User: The target is a bacterial type II toxin-antitoxin system HicB family antitoxin.

Target sequence: MQYTMVTEKSPGNYAAYAPDLPDCIATGATREETVWEMRRALAFHVESLREHGEPVPEPRCIATMVNVAAHARSIDHLVLQTRIESVAYRGK

Starting binder sequence: NGFIALPREGDPRRMAEFKEMVRSFSRDELRAVLSVLRRMLARASGERAKALREMIRYIEELLAQ

Predicted starting complex, target first:
């Protein structure tokens, strides 16, 4: 079973969460350590849900890398308006 | 460093456990957790947002010491 993990780098550390199981986070000094800790967090949380008879959410979140022009309205206005990512906007 | 079980909305026992756990975190670790919590808050509403704000405020208080 695989869940999407999002990792955020900050000065001196990393932190991560899983969008489908947002009740836990992981931290680490490196990306690799953070992945290892997230795997443990997810395993612990899934086990806890089962132990308490709660449903385990299905992995539904998909992470997609998208390219974004530096400024889409520059002179290169051939930018195709077909690339729409529901989570890929500024302002939040 | 490690993993943290976040309090669910309306769970004061889990909130207390979160607070106790993060009191032992280094300042770098606190900043990393804070950044993730703020990002999660940006997409949250209702009772989840309320719980996230409480966690964030607590970490901010720790960092202010």
């Amino acid at each position: 079973m695989q869940y999407t993990m999002v990792t955020e780098k900050s000065p001196g550390n990393y932190a991560a969460y899983a969008p489908d199981l947002p009740d836990c986070i992981a931290t680490g000094a490196t990306r690799e350590e953070t992945v290892w800790e997230m795997r443990r967090a997810l395993a612990f949380h899934v086990e806890s849900l089962r132990e308490h008879g709660e449903p385990v959410p299905e992995p539904r979140c998909i992470a997609t890398m998208v390219n974004v022009a530096a400024h889409a309205r520059s002179i290169d206005h051939l930018v195709l308006q077909t690339r729409i990512e529901s989570v890929a906007y500024r302002g939040k | 460093n490690g993993f943290i079980a976040l309090p669910r909305e309306g769970d004061p026992r889990r909130m207390a456990e979160f607070k106790e756990m993060v009191r032992s975190f280094s300042r770098d670790e606190l900043r990393a957790v804070l950044s993730v919590l703020r990002r999660m808050l940006a997409r949250a509403s209702g009772e989840r947002a309320k719980a996230l704000r409480e966690m964030i405020r607590y970490i901010e208080e720790l960092l202010a010491q």

Advisor: Nothing here has been measured; every structure and every effect on binding comes from a model's predictions.

User: For the first trial, how does M40I, in the binder's second helix, change binding to the target?

Advisor: It boosts predicted binding by a wide margin. The binder's M40 lies against the target's Y17, P22 and I25, while isoleucine keeps Y17 and P22 and gives up I25. The gain therefore probably comes from fit: a shorter, less flexible hydrophobic side chain may settle more easily on this patch. M40I is carried forward.

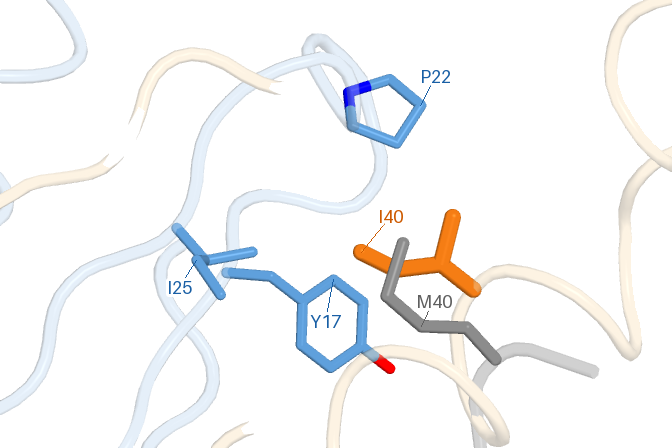
M40I beside the target's Y17, P22 and I25, with the old side chain in gray, the new one in orange and target residues in blue. Here and below, any dashes link polar atoms that lie close in one sampled model; a bond that most other predictions lack is treated as absent in the text.

User: Is S35R, in the same helix, a stronger or weaker binder than the best design so far?

Advisor: A much weaker one, by prediction. Serine hydrogen-bonds to the target's E8, and arginine forms a salt bridge there instead. That looks attractive, but the binder's N1 loses its hydrogen bonds to the target's N13 and T27. The long side chain may be nudging the binder out of position, so serine stays.

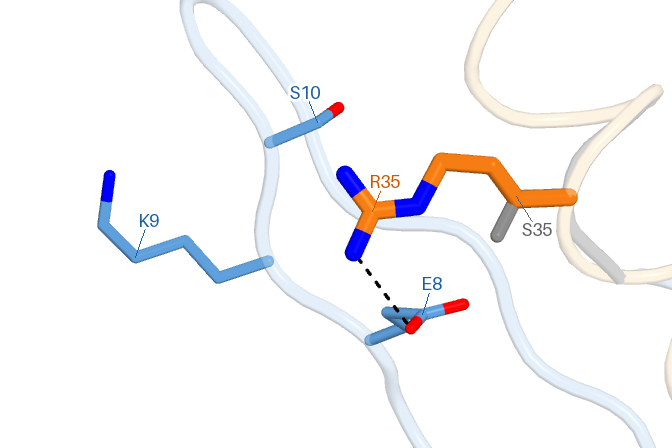
S35R near the target's E8, K9 and S10, with the old binder laid onto the new pose.

User: What would you expect from A32L, about a helical turn earlier?

Advisor: Expect weaker binding. Alanine touches the target's N13, whereas leucine spreads over E8, K9, S10, N13 and Y14. Meanwhile the binder's N1 leaves N13 and T27 for the target's E33. The larger side chain seems to make room for itself at the expense of existing hydrogen bonds.

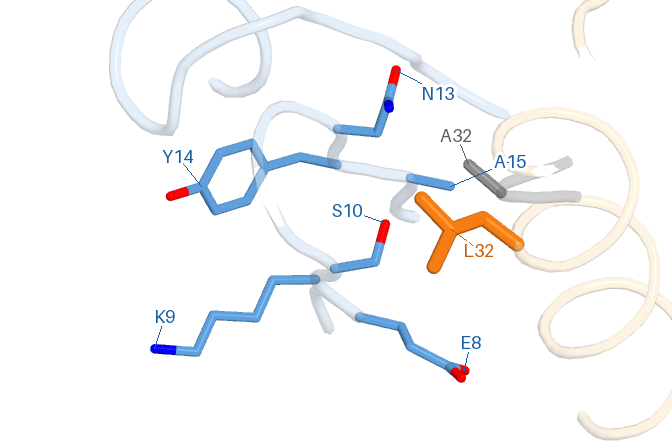
A32L with the target's E8, K9, S10, N13, Y14 and A15.

User: What does L6A, in the loop after the binder's strand, do to binding?

Advisor: It sharply erodes predicted binding. Leucine makes a backbone hydrogen bond with the target's D23 and rests against D23 and I25. Alanine keeps the bond but cannot reach I25, and the binder's D28 and A32 also lose their target contacts. Leucine's hydrophobic bulk probably helps seat the whole binder.

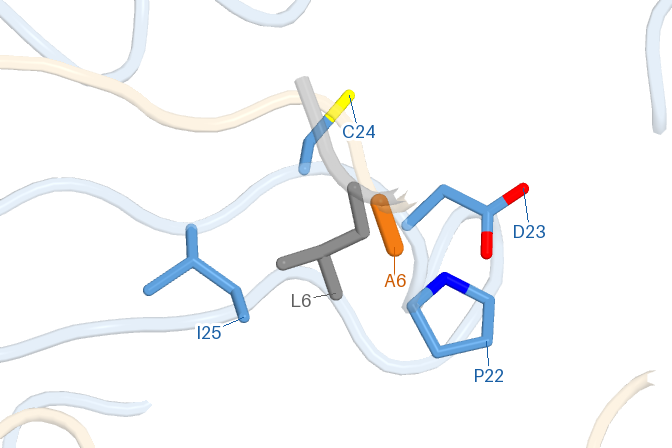
L6A with the target's P22, D23, C24 and I25.

User: Does E29D, in the second helix, make a stronger binder or a weaker one?

Advisor: The prediction is a far weaker one. Glutamate lies against the target's T27 and hydrogen-bonds to it. Aspartate, with the same charge but one carbon shorter, bonds to the target's N13 instead, and the binder's N1 loses its bonds to both residues. Reach appears to matter in this polar network.

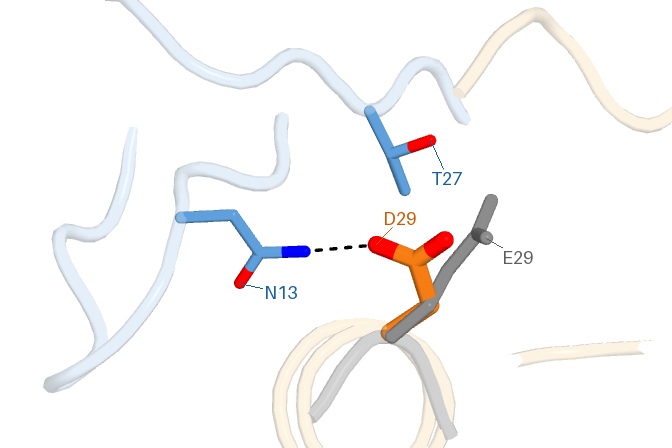
E29D with the target's N13 and T27.

User: What should I expect if R39E is applied further along that helix?

Advisor: Weaker binding, most likely. Arginine forms a salt bridge with the target's E8 and leans on its Y17. Glutamate still touches Y17 but puts a negative charge beside E8. Trading attraction for repulsion is the plausible cause.

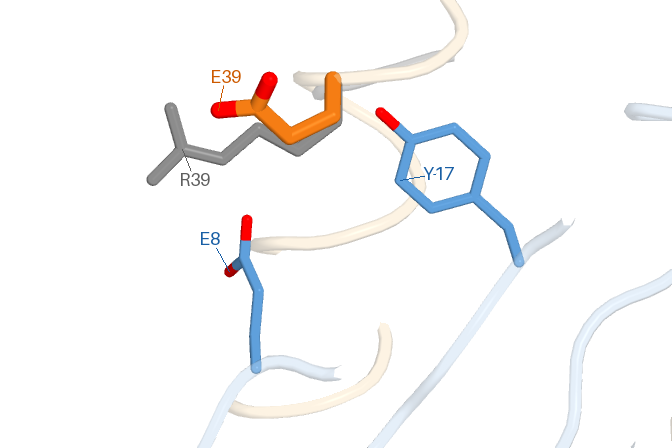
R39E with the target's E8 and Y17.

User: How does A5M, in the binder's strand, affect binding?

Advisor: It improves predicted binding. Alanine only grazes the target's D23, C24 and F44, while methionine nestles against C24, F44 and H45. Its long, flexible side chain seems to fill a largely hydrophobic space that alanine leaves open. A5M joins M40I in the best design so far.

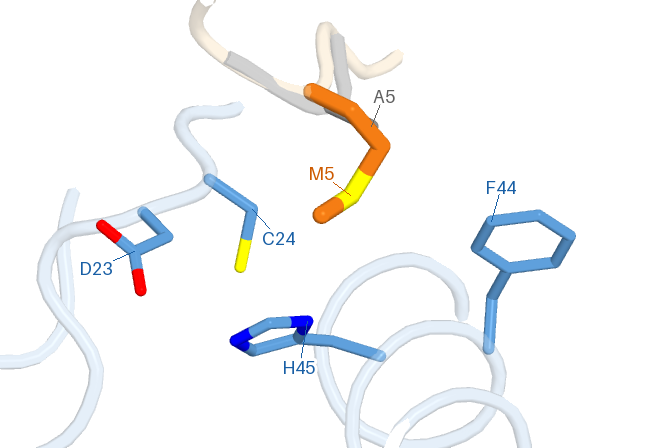
A5M with the target's D23, C24, F44 and H45.

User: With A5M in place, is an S35R variant stronger or weaker?

Advisor: Far weaker in the model, as before. Serine's hydrogen bond to the target's E8 disappears, and this time arginine forms no salt bridge, merely skimming E8, K9 and S10. The binder's N1 again loses its bonds to the target's N13 and T27. Both trials suggest that arginine is too large here, whatever its charge offers.

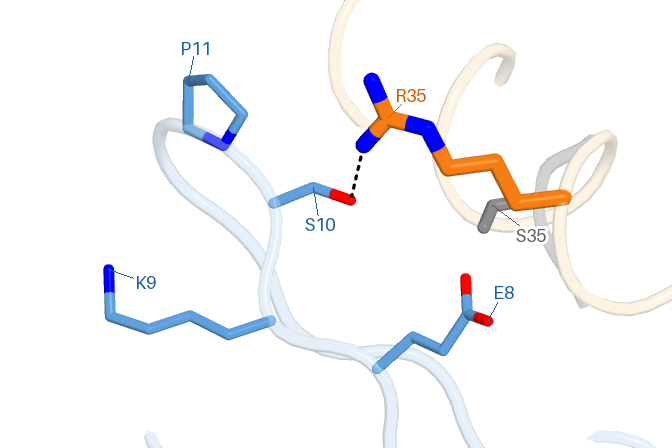
S35R with the target's E8, K9, S10 and P11.

User: What would you expect of I4E, in the strand?

Advisor: Expect much weaker binding. Isoleucine pairs with the target's I25 through the backbone and also presses against that residue. Glutamate keeps only the backbone bond, and the binder's V36 and I40 lose touch with the target's I25 and P22, respectively. A charge probably disrupts the hydrophobic cluster that strand and helix form together.

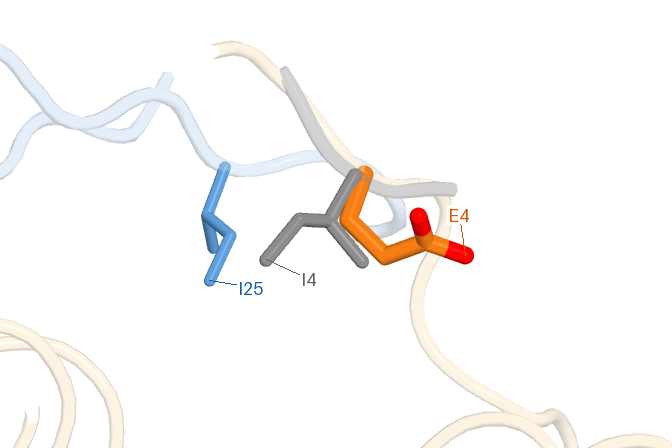
I4E with the target's I25.

User: And how does F3P, next door, change binding?

Advisor: It leaves predicted binding about as it is. Phenylalanine contacts the target's A26, R40, A41 and F44, while proline touches E37 and A41. Giving up an aromatic ring and putting proline in a strand would often be costly, and the contacts do not explain the tolerance. With no clear gain, F3 stays.

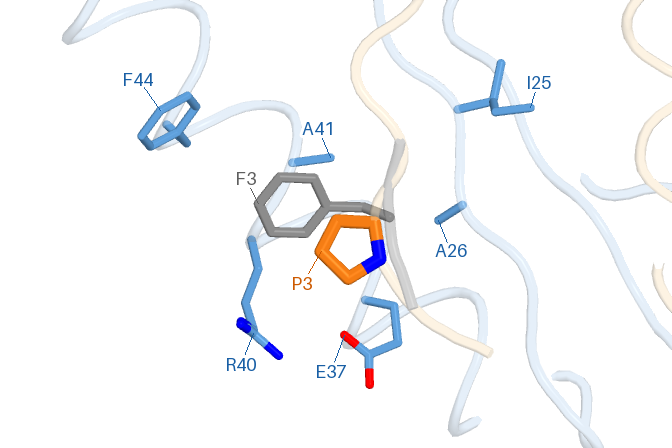
F3P with the target's I25, A26, E37, R40, A41 and F44.

User: Which describes S24A, in the binder's first helix: stronger or weaker?

Advisor: Neither; it is predicted to bind about equally. Serine has no lasting contact with the target, nor does alanine, so removing the hydroxyl presumably changes little at the interface. The mutation is not kept.

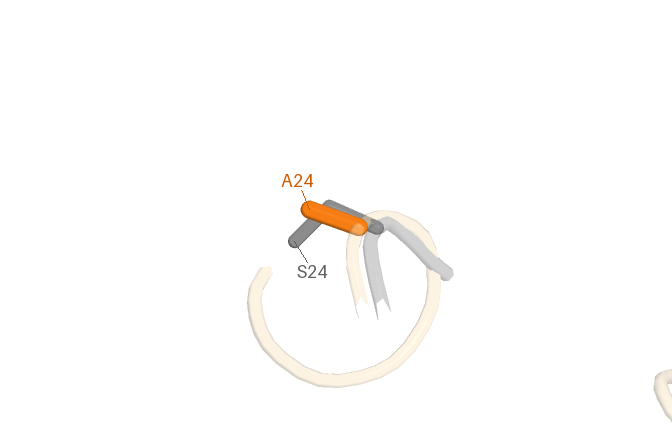
S24A, with no target residue close enough to be drawn.

User: What would you expect with A32V?

Advisor: Weaker binding, probably. Where alanine touches just the target's N13, valine also meets E8, S10, Y14 and A15. As with leucine, the binder's N1 loses its bonds to the target's N13 and T27. Even a modest increase in size seems too much, and a broader contact need not be a better one.

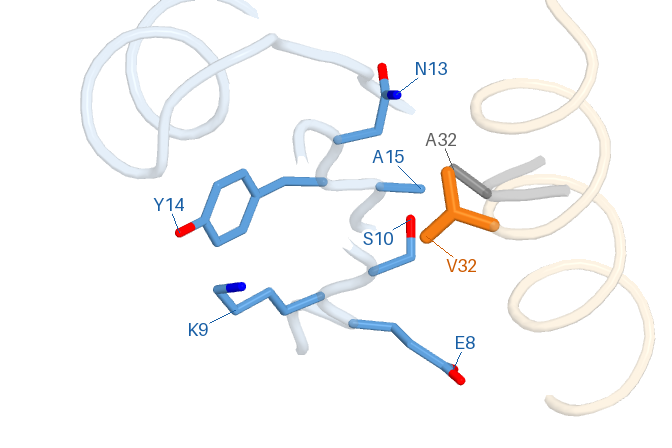
A32V with the target's E8, K9, S10, N13, Y14 and A15.

User: What effect does L34A, in the second helix, have on binding?

Advisor: Predicted binding is essentially unchanged. Although this helix runs along the target, neither leucine nor alanine at position 34 makes a consistent contact with it, which probably explains the indifference. L34 is retained.

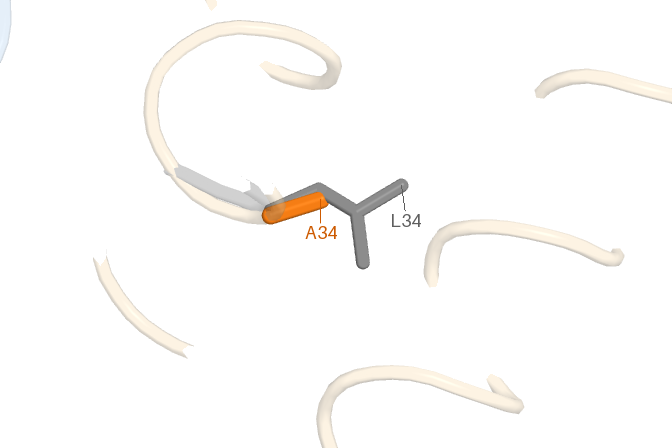
L34A, with no target residue near enough to be drawn.

User: Is N1I, at the binder's N-terminus, stronger or weaker than the best design so far?

Advisor: Weaker, according to the model. Asparagine hydrogen-bonds to the target's N13 and T27 and sits against T27 and G28. Isoleucine has no polar side-chain group and only brushes T27. This supports the idea that the N1 bonds lost in earlier trials contribute something themselves.

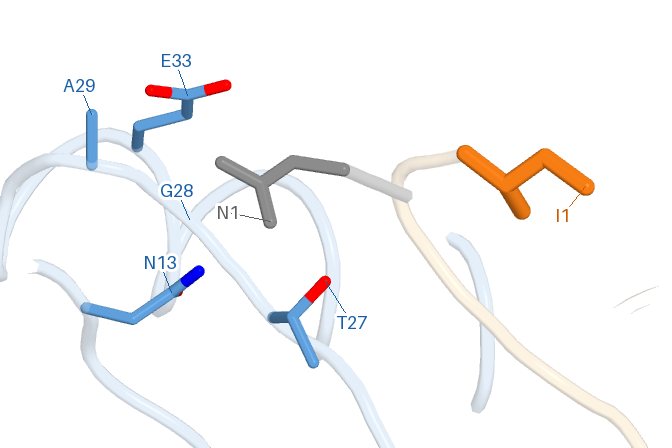
N1I with the target's N13, T27, G28, A29 and E33.

User: What would you expect from R43Y, in the second helix?

Advisor: Expect roughly unchanged binding. Arginine makes only glancing contact with the target's P19 and C61, and tyrosine finds no regular partner. The position appears too peripheral for this swap to matter, and R43 stays.

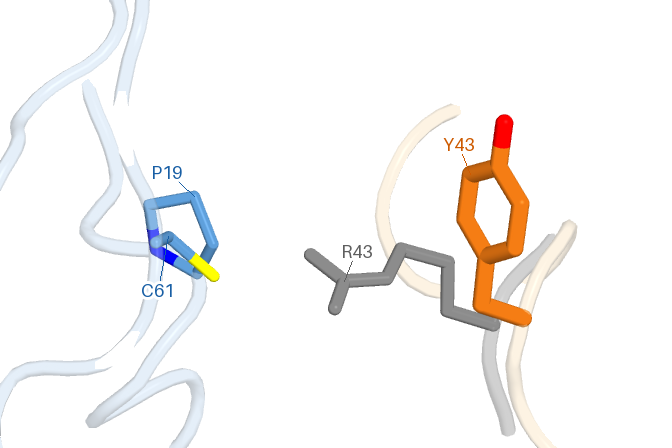
R43Y with the target's P19 and C61.

User: How does E29M alter binding?

Advisor: It lowers predicted binding. Methionine touches the target's N13 and T27 but does not replace glutamate's hydrogen bond to T27, and the binder's N1 shifts from those residues to the target's E33. Taken with E29D, this suggests the position needs both length and a polar tip.

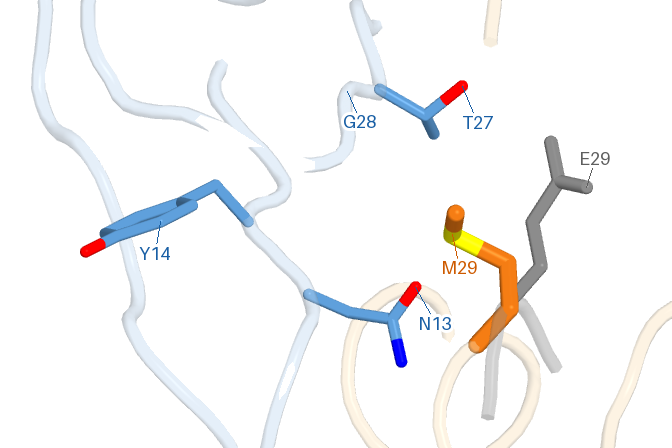
E29M with the target's N13, Y14, T27 and G28.

User: Would L6R be a stronger binder or a weaker one?

Advisor: A far weaker one, as modelled. Arginine might seem a natural partner for the target's acidic D23, yet it hardly reaches that residue. Leucine's backbone bond to D23 and its contact with the target's I25 both vanish. As with L6A, the likely problem is losing a hydrophobic anchor.

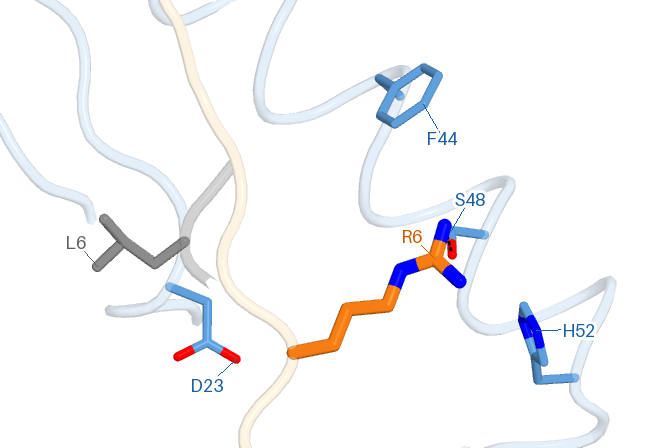
L6R with the target's D23, F44, S48 and H52, the old binder laid onto the new pose.

User: What should I expect from R39H?

Advisor: Expect binding to weaken. Histidine keeps the contact with the target's Y17 but offers E8 a hydrogen bond in place of arginine's salt bridge. Since histidine is shorter and mostly uncharged, this result and R39E both point to the value of a positive charge that reaches E8.

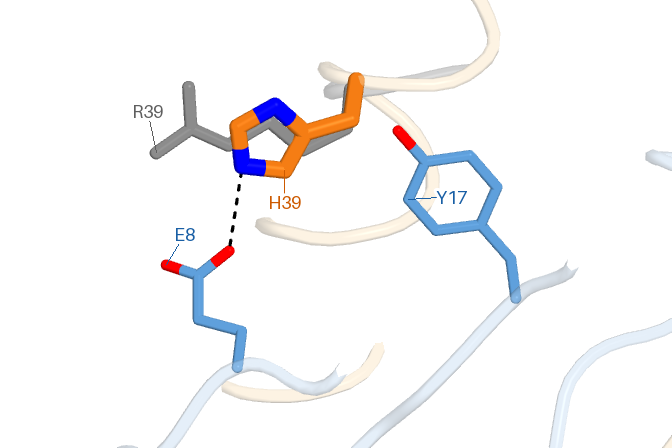
R39H with the target's E8 and Y17.

User: What does I40W do to binding?

Advisor: It greatly reduces predicted binding. Tryptophan keeps isoleucine's contacts with the target's Y17 and P22 and adds I25. However, the binder's I4 loses I25, its A32 loses the target's N13, and its N1 loses the bond to the target's T27. The large ring probably crowds the interface. Methionine also reaches I25 from here and also trails isoleucine, so a compact side chain seems to fit best.

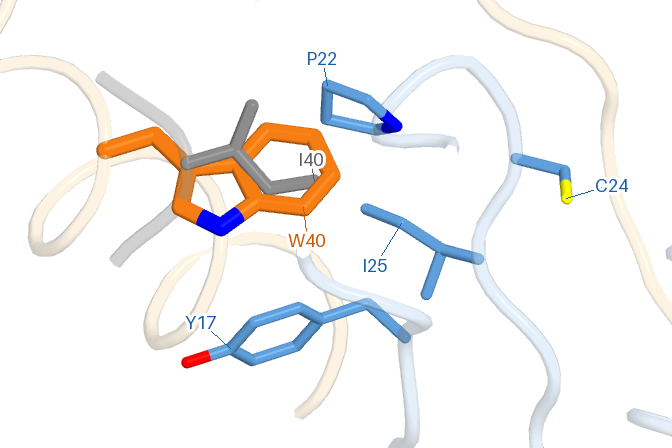
I40W with the target's Y17, P22, C24 and I25.

User: Which design comes out best overall?

Advisor: The one carrying A5M+M40I, which is predicted to bind far better than the starting design and has a confidently modelled interface.

Final binder sequence: NGFIMLPREGDPRRMAEFKEMVRSFSRDELRAVLSVLRRILARASGERAKALREMIRYIEELLAQ

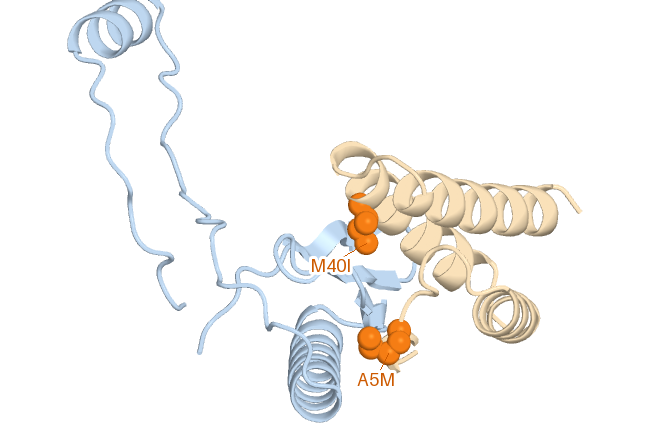
The whole final complex, with the target in pale blue, the binder in pale orange and the side chains changed by A5M+M40I as orange spheres.

User: What does this target want from a binder?

Advisor: The predictions favor a short strand paired with the target's own, backed by a closely fitting helix. The binder's G2, I4 and L6 make backbone hydrogen bonds to the target's T27, I25 and D23. Binder positions 4 and 6 favor substantial hydrophobic side chains against I25, position 5 favors methionine reaching the target's C24, F44 and H45, and position 40 favors compact isoleucine on the target's Y17 and P22.

Around that core, the predictions favor specific polar partners: the binder's N1 for the target's N13 and T27, its E29 for T27, and its S35 and R39 for the target's E8. The binder's V33 and V36 add hydrophobic contact, and its R8 and R48 form salt bridges with the target's E54 and D23, though no trial tests these. Binder positions 3, 24, 34 and 43 tolerate the one substitution tried at each.

The changes to avoid, by these predictions, are extra bulk at binder positions 32, 35 and 40, charge at 4 or 6, trimming the leucine at 6, shortening the glutamate at 29, and removing the polar groups at 1 and 29 or the positive charge at 39. Above all, the model favors side chains that fill available space while leaving the neighboring contacts intact.